User: The target is the protein-export protein SecB.

Target sequence: MADQDNPVFQIQRVYLKDLSLEQPNSPAILLEQEQPNLDIQLGVEATPVGEGFFEVAVTATVQTKIKDKTMFLVEAKQAAIFEIRNVPEDQMGQIMGVVCPQIVYPYLRGNVADVINRAGFPPVHLGEINFQGMYEQQQAQAAGAAAPVTTQ

Starting minibinder sequence: RNKIVPLKIYFDDGEEIEANLYINEFEEEYDGLGGLFIIFGFYRPKNGRFFILIIILDSDEEIEISEELIKEVIEIIEEWLKKAGLNVKIERI

Model: All structures and effects on binding described here are computed predictions, not laboratory measurements.

User: Hypothetically, would mutating the binder from I to S at position 4 and R to K at position 49 make binding worse or better?

Model: Worse, by prediction, so the start remains the working design. Binder R49 forms a salt bridge with target E45 and a hydrogen bond to target T47, whereas lysine only rests against T47. Position 4 makes no steady contact either way, so the lost arginine bonds are the likelier cause, though neither mutation is tested alone.

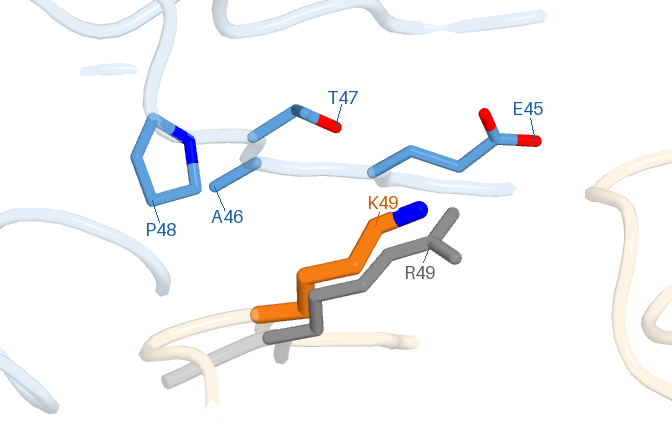
R to K at position 49 near target E45 and T47, with the old side chain gray, the new one orange and target residues blue. In every panel, a dashed line is a polar contact in that particular model; the description keeps to bonds found in a majority of the models.

User: Assess whether I to A at position 55 damages binding.

Model: It does; predicted binding suffers. Both side chains only graze target I40 and Q41, so contacts don't explain the drop. Isoleucine favors strands more than alanine does, and may steady the binder strand that pairs with the target.

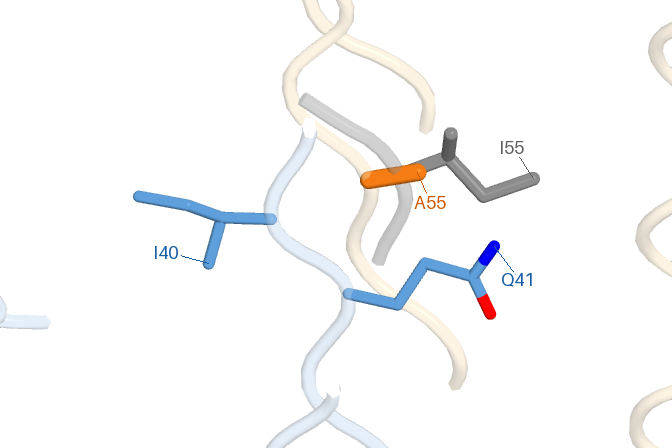
I to A at position 55, beside target I40 and Q41.

User: Can I order I to Y at position 55 with I to D at position 56 without worrying about losing binding?

Model: No, binding is predicted to drop. The tyrosine hydrogen-bonds to target D39 and lies against Q41, but binder position 56 loses its packing and backbone hydrogen bond with target I40. Binder D58 also loses its backbone bond to target L38. A charge facing a hydrophobic residue plausibly loosens this end of the strand pairing.

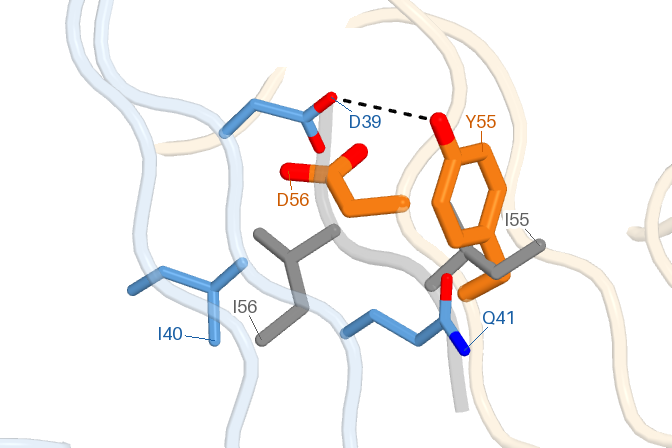
I to Y at position 55 and I to D at position 56, with target D39, I40 and Q41.

User: Will L to I at position 53 let the binder engage the target more strongly?

Model: No, less strongly in the model. Leucine sits against target Q41, while isoleucine only brushes target L42 and G43. Binder W80 gains contacts with target Q41 and L42 without making up the difference. Branching close to the backbone may fit poorly here.

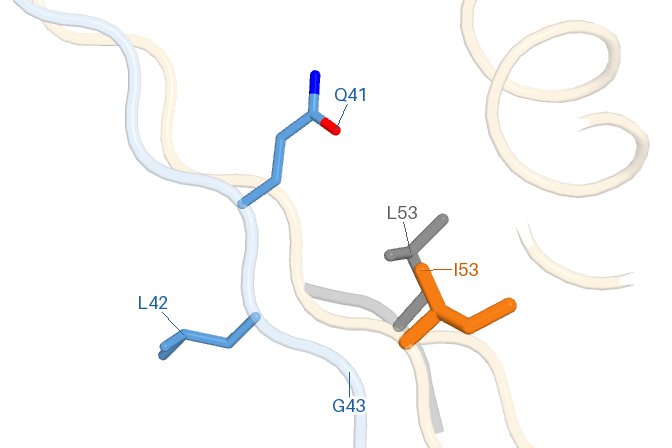
L to I at position 53, near target Q41, L42 and G43.

User: Tell me whether D to K at position 58 leaves binding better or worse than in the working design.

Model: Far better, as predicted, and this variant becomes the working design. Lysine keeps the backbone hydrogen bond with target L38 and adds packing against it, while binder L33 reaches target Q35. The gain could reflect that packing or the removal of a negative charge near target D39.

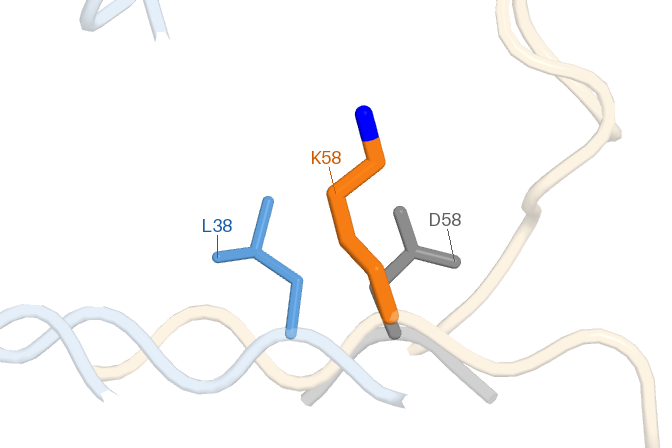
D to K at position 58, beside target L38.

User: Would the variant with G to R at position 48 bind better or worse than the working design?

Model: Better, according to the prediction, so the mutation is carried forward. Glycine hardly meets target A46 and P48, whereas arginine lies against target F54 and forms a salt bridge with E89, although binder L33 leaves target Q35. The new contacts may help, as may simply replacing a flexible glycine in a strand.

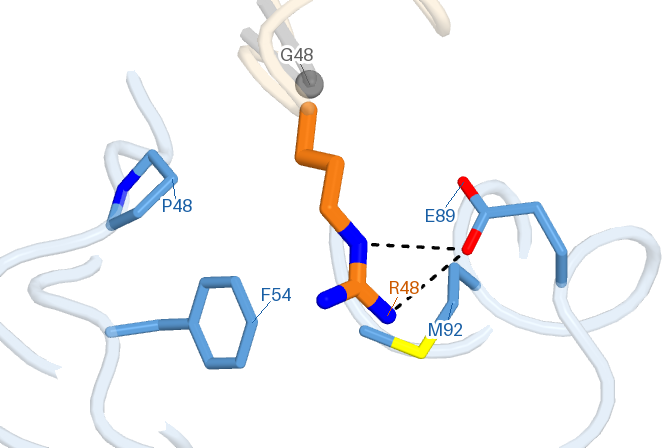
G to R at position 48, with target P48, F54 and E89.

User: Hypothetically, would F to N at position 51 make binding worse or better?

Model: Worse, the model predicts. The ring rests on target E45, which asparagine scarcely reaches. Binder R49 also loses its hydrogen bond to target T47, though binder Y43 gains contact with target M96. A small polar side chain probably covers this surface less well.

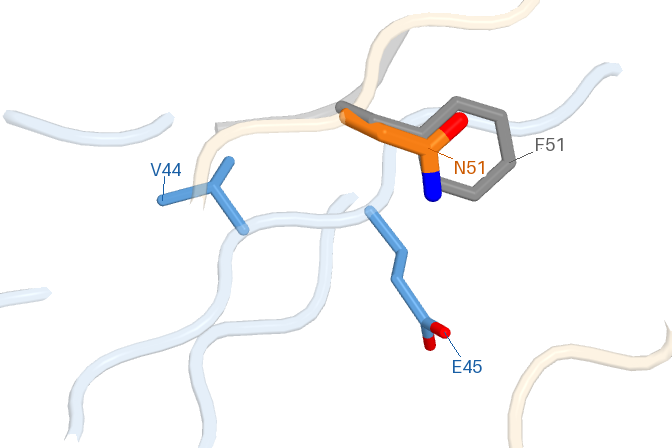
F to N at position 51, beside target V44 and E45.

User: Assess whether L to Y at position 53 with I to L at position 55 damages binding.

Model: It does; modelled binding suffers. Tyrosine keeps the packing against target Q41 and adds a hydrogen bond to it, and binder L55 now meets Q41 too. These added contacts don't account for the loss, and this variant alone cannot say which mutation is responsible.

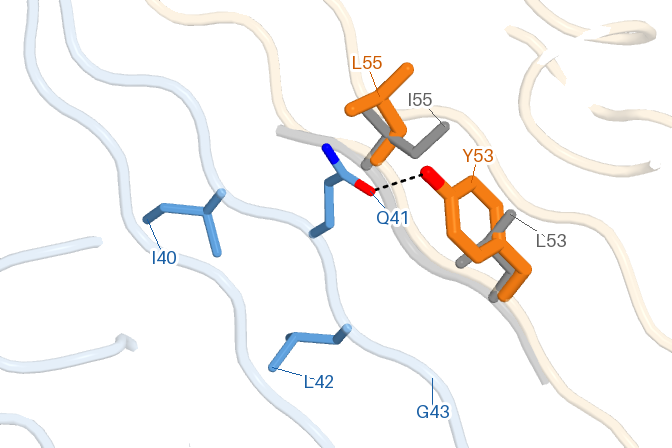
L to Y at position 53 and I to L at position 55, along target I40 to G43.

User: Can I order I to L at position 52 without risking binding?

Model: Yes, binding is expected to improve, and the mutation joins the working design. Leucine retains the backbone bond and packing with target V44, and trades contact with target G97 for F131 and M134. The two side chains are the same size, so leucine's shape seems better suited to reaching these hydrophobic helix residues.

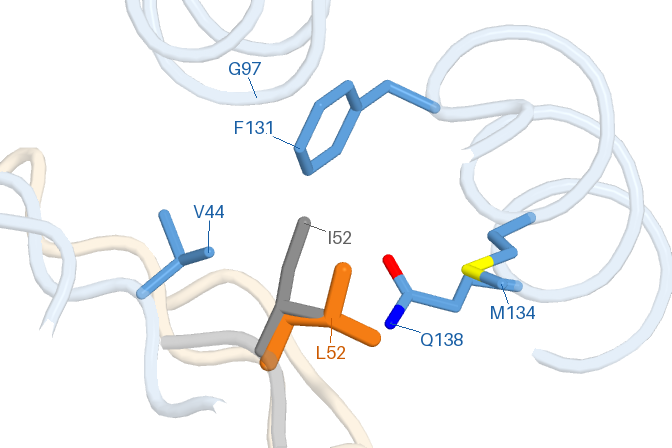
I to L at position 52, among target V44, G97, F131 and M134.

User: Will L to Y at position 53, on its own, let the binder engage more strongly?

Model: No, less strongly, by prediction. Tyrosine adds a hydrogen bond to target Q41 and spreads onto L42 and G43, so again the contacts at this position offer no explanation. With isoleucine also falling short, the site appears to prefer leucine's shape.

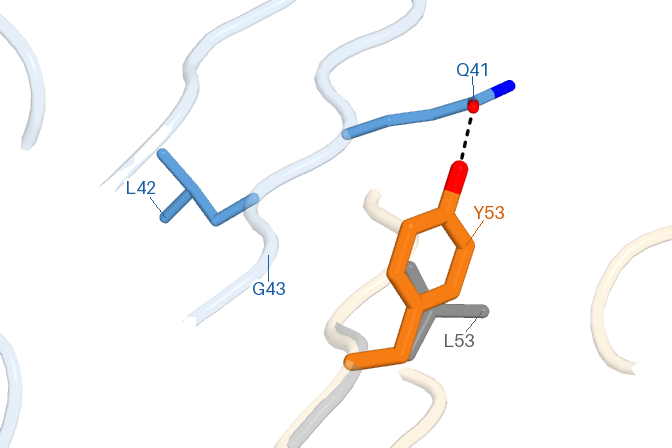
L to Y at position 53, near target Q41, L42 and G43.

User: Tell me whether F to K at position 50 with I to L at position 55 leaves binding better or worse.

Model: Worse, in the model. Binder F50 nestles among target V44, M96, G97, Y135 and Q138. Lysine keeps only M96 and G97, along with the backbone bond to target A46, while binder L55 gains contact with target Q41. Swapping a ring for a charge in a largely hydrophobic site is the probable cost, but L55 may contribute.

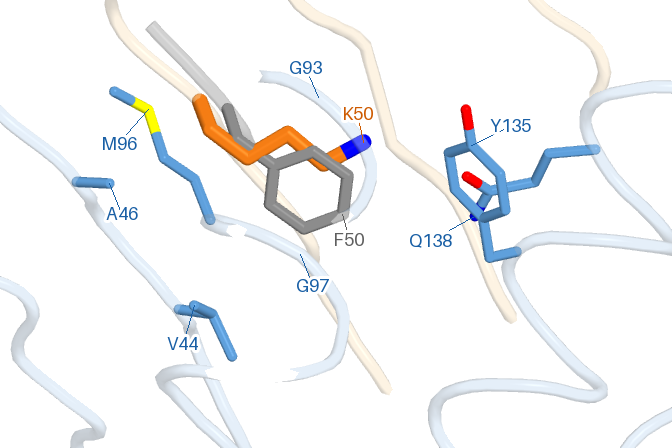
F to K at position 50, among target V44, M96, G97 and Y135.

User: Would the variant with R to S at position 48 bind better or worse than the working design?

Model: Neither; predicted binding is about the same, and arginine stays. Serine gives up target F54 and the E89 salt bridge and touches target P48 instead, while binder Y43 gains a hydrogen bond to E89. The salt bridge looks dispensable, suggesting that the earlier gain owes more to replacing glycine.

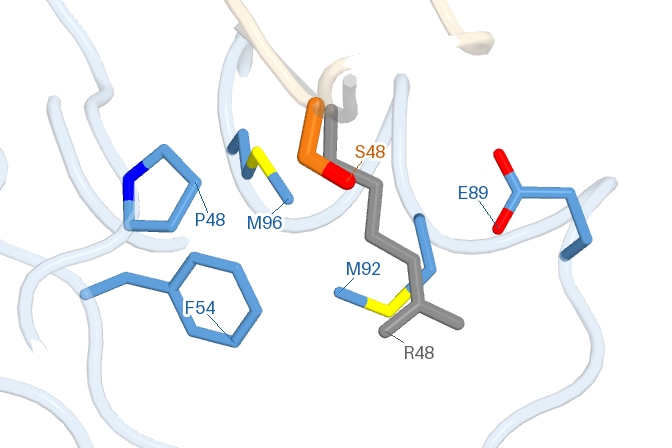
R to S at position 48, with target P48, F54 and E89.

User: Hypothetically, would F to N at position 42 with R to Y at position 48 make binding worse or better?

Model: Far worse, the model predicts. Tyrosine loses target F54 and E89 and only skims A46, and binder R49 lets go of target T47. Binder F42 has just a glancing contact with target Q138, and asparagine has no steady one. Since serine sheds the same arginine contacts harmlessly, tyrosine's bulk or a role for F42 in the binder's fold may be to blame; the two can't be separated.

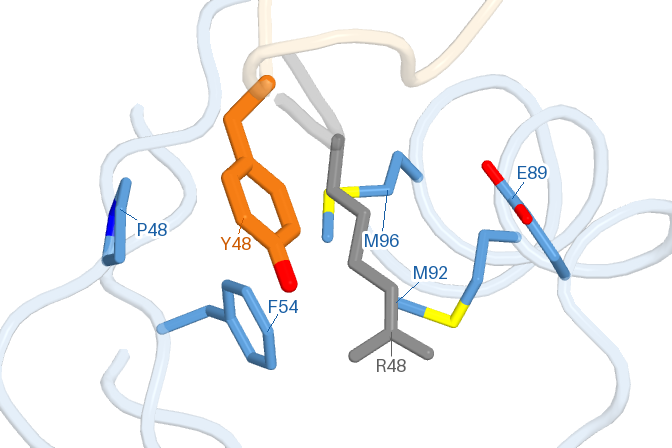
R to Y at position 48, with target P48, F54 and E89.

User: Assess whether I to N at position 39 with K to A at position 58 damages binding.

Model: It doesn't; predicted binding improves, and both mutations enter the working design. Asparagine touches target M134 as isoleucine does, and alanine keeps the backbone bond to target L38 without lysine's packing. Meanwhile binder Y30 settles onto target L38 and I40, and binder F37 onto target I129. Neither mutation can be credited alone, but being rid of aspartate may matter more at position 58 than having lysine.

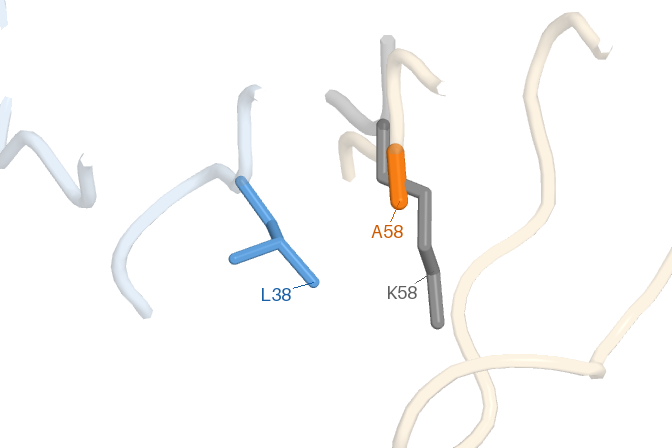
K to A at position 58, beside target L38.

User: Can I order R to K at position 48 without worrying about losing binding?

Model: Yes, binding is expected to hold steady. Lysine reproduces arginine's contact with target F54 and its salt bridge with E89, as suits another long, positive side chain. The working design keeps arginine.

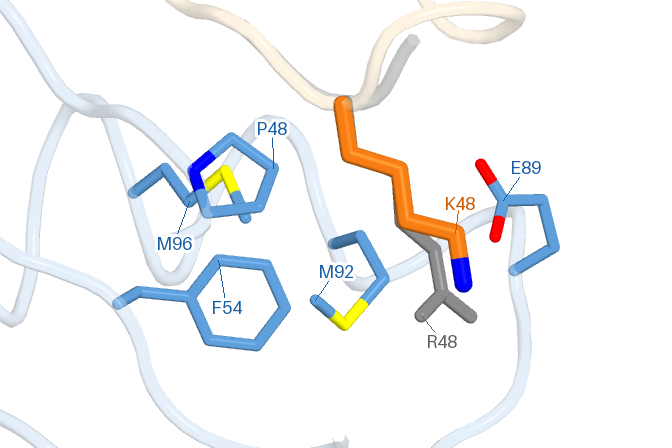
R to K at position 48, with target P48, F54 and E89.

User: Will Y to L at position 22 let the binder engage more strongly?

Model: No, about as strongly in the prediction, so tyrosine stays. Both side chains lean on target Q137, which suggests the ring is not essential. Elsewhere, contacts are gained with target Q35 and E89 and lost with Q141 and M134.

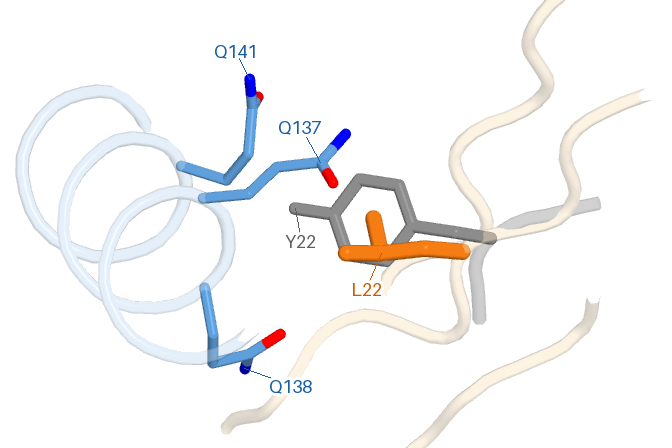
Y to L at position 22, near target Q137, Q138 and Q141.

User: Which design ranks best overall?

Model: The one carrying I to N at position 39, G to R at position 48, I to L at position 52 and D to A at position 58. Its predicted binding is far better than the start's.

Final sequence: RNKIVPLKIYFDDGEEIEANLYINEFEEEYDGLGGLFINFGFYRPKNRRFFLLIIILASDEEIEISEELIKEVIEIIEEWLKKAGLNVKIERI

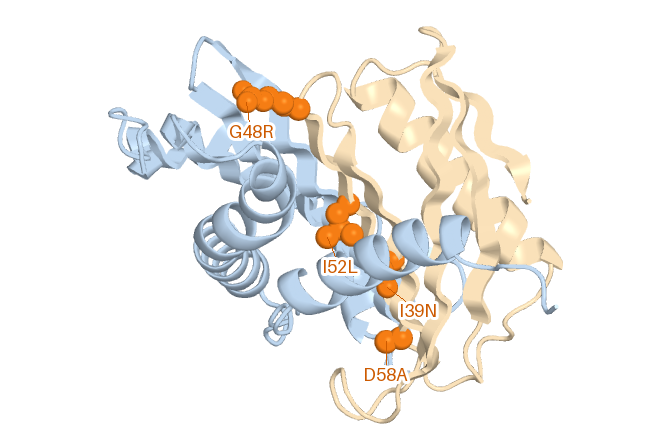
The final complex, with the target pale blue, the binder pale orange and side chains that differ from the start as orange spheres.

User: What does this target want from a binder?

Model: The predictions favor a paired strand, with binder positions 50, 52, 54, 56 and 58 making backbone hydrogen bonds to target A46, V44, L42, I40 and L38. Hydrophobic side chains accompany that pairing: binder F50, L52 and I54 reach the target's helices, and I56 covers target I40. Between them, the binder does best with F51, L53 and I55, preceded by arginine at 49. Position 48 accepts arginine, lysine or serine, 58 takes lysine or alanine, and 22 takes tyrosine or leucine.

The predictions disfavor aspartate at 58, glycine at 48, asparagine at 51, isoleucine or tyrosine at 53, and alanine at 55. On the less certain evidence of paired mutations, they also argue against lysine at 50, aspartate at 56, and combining asparagine at 42 with tyrosine at 48.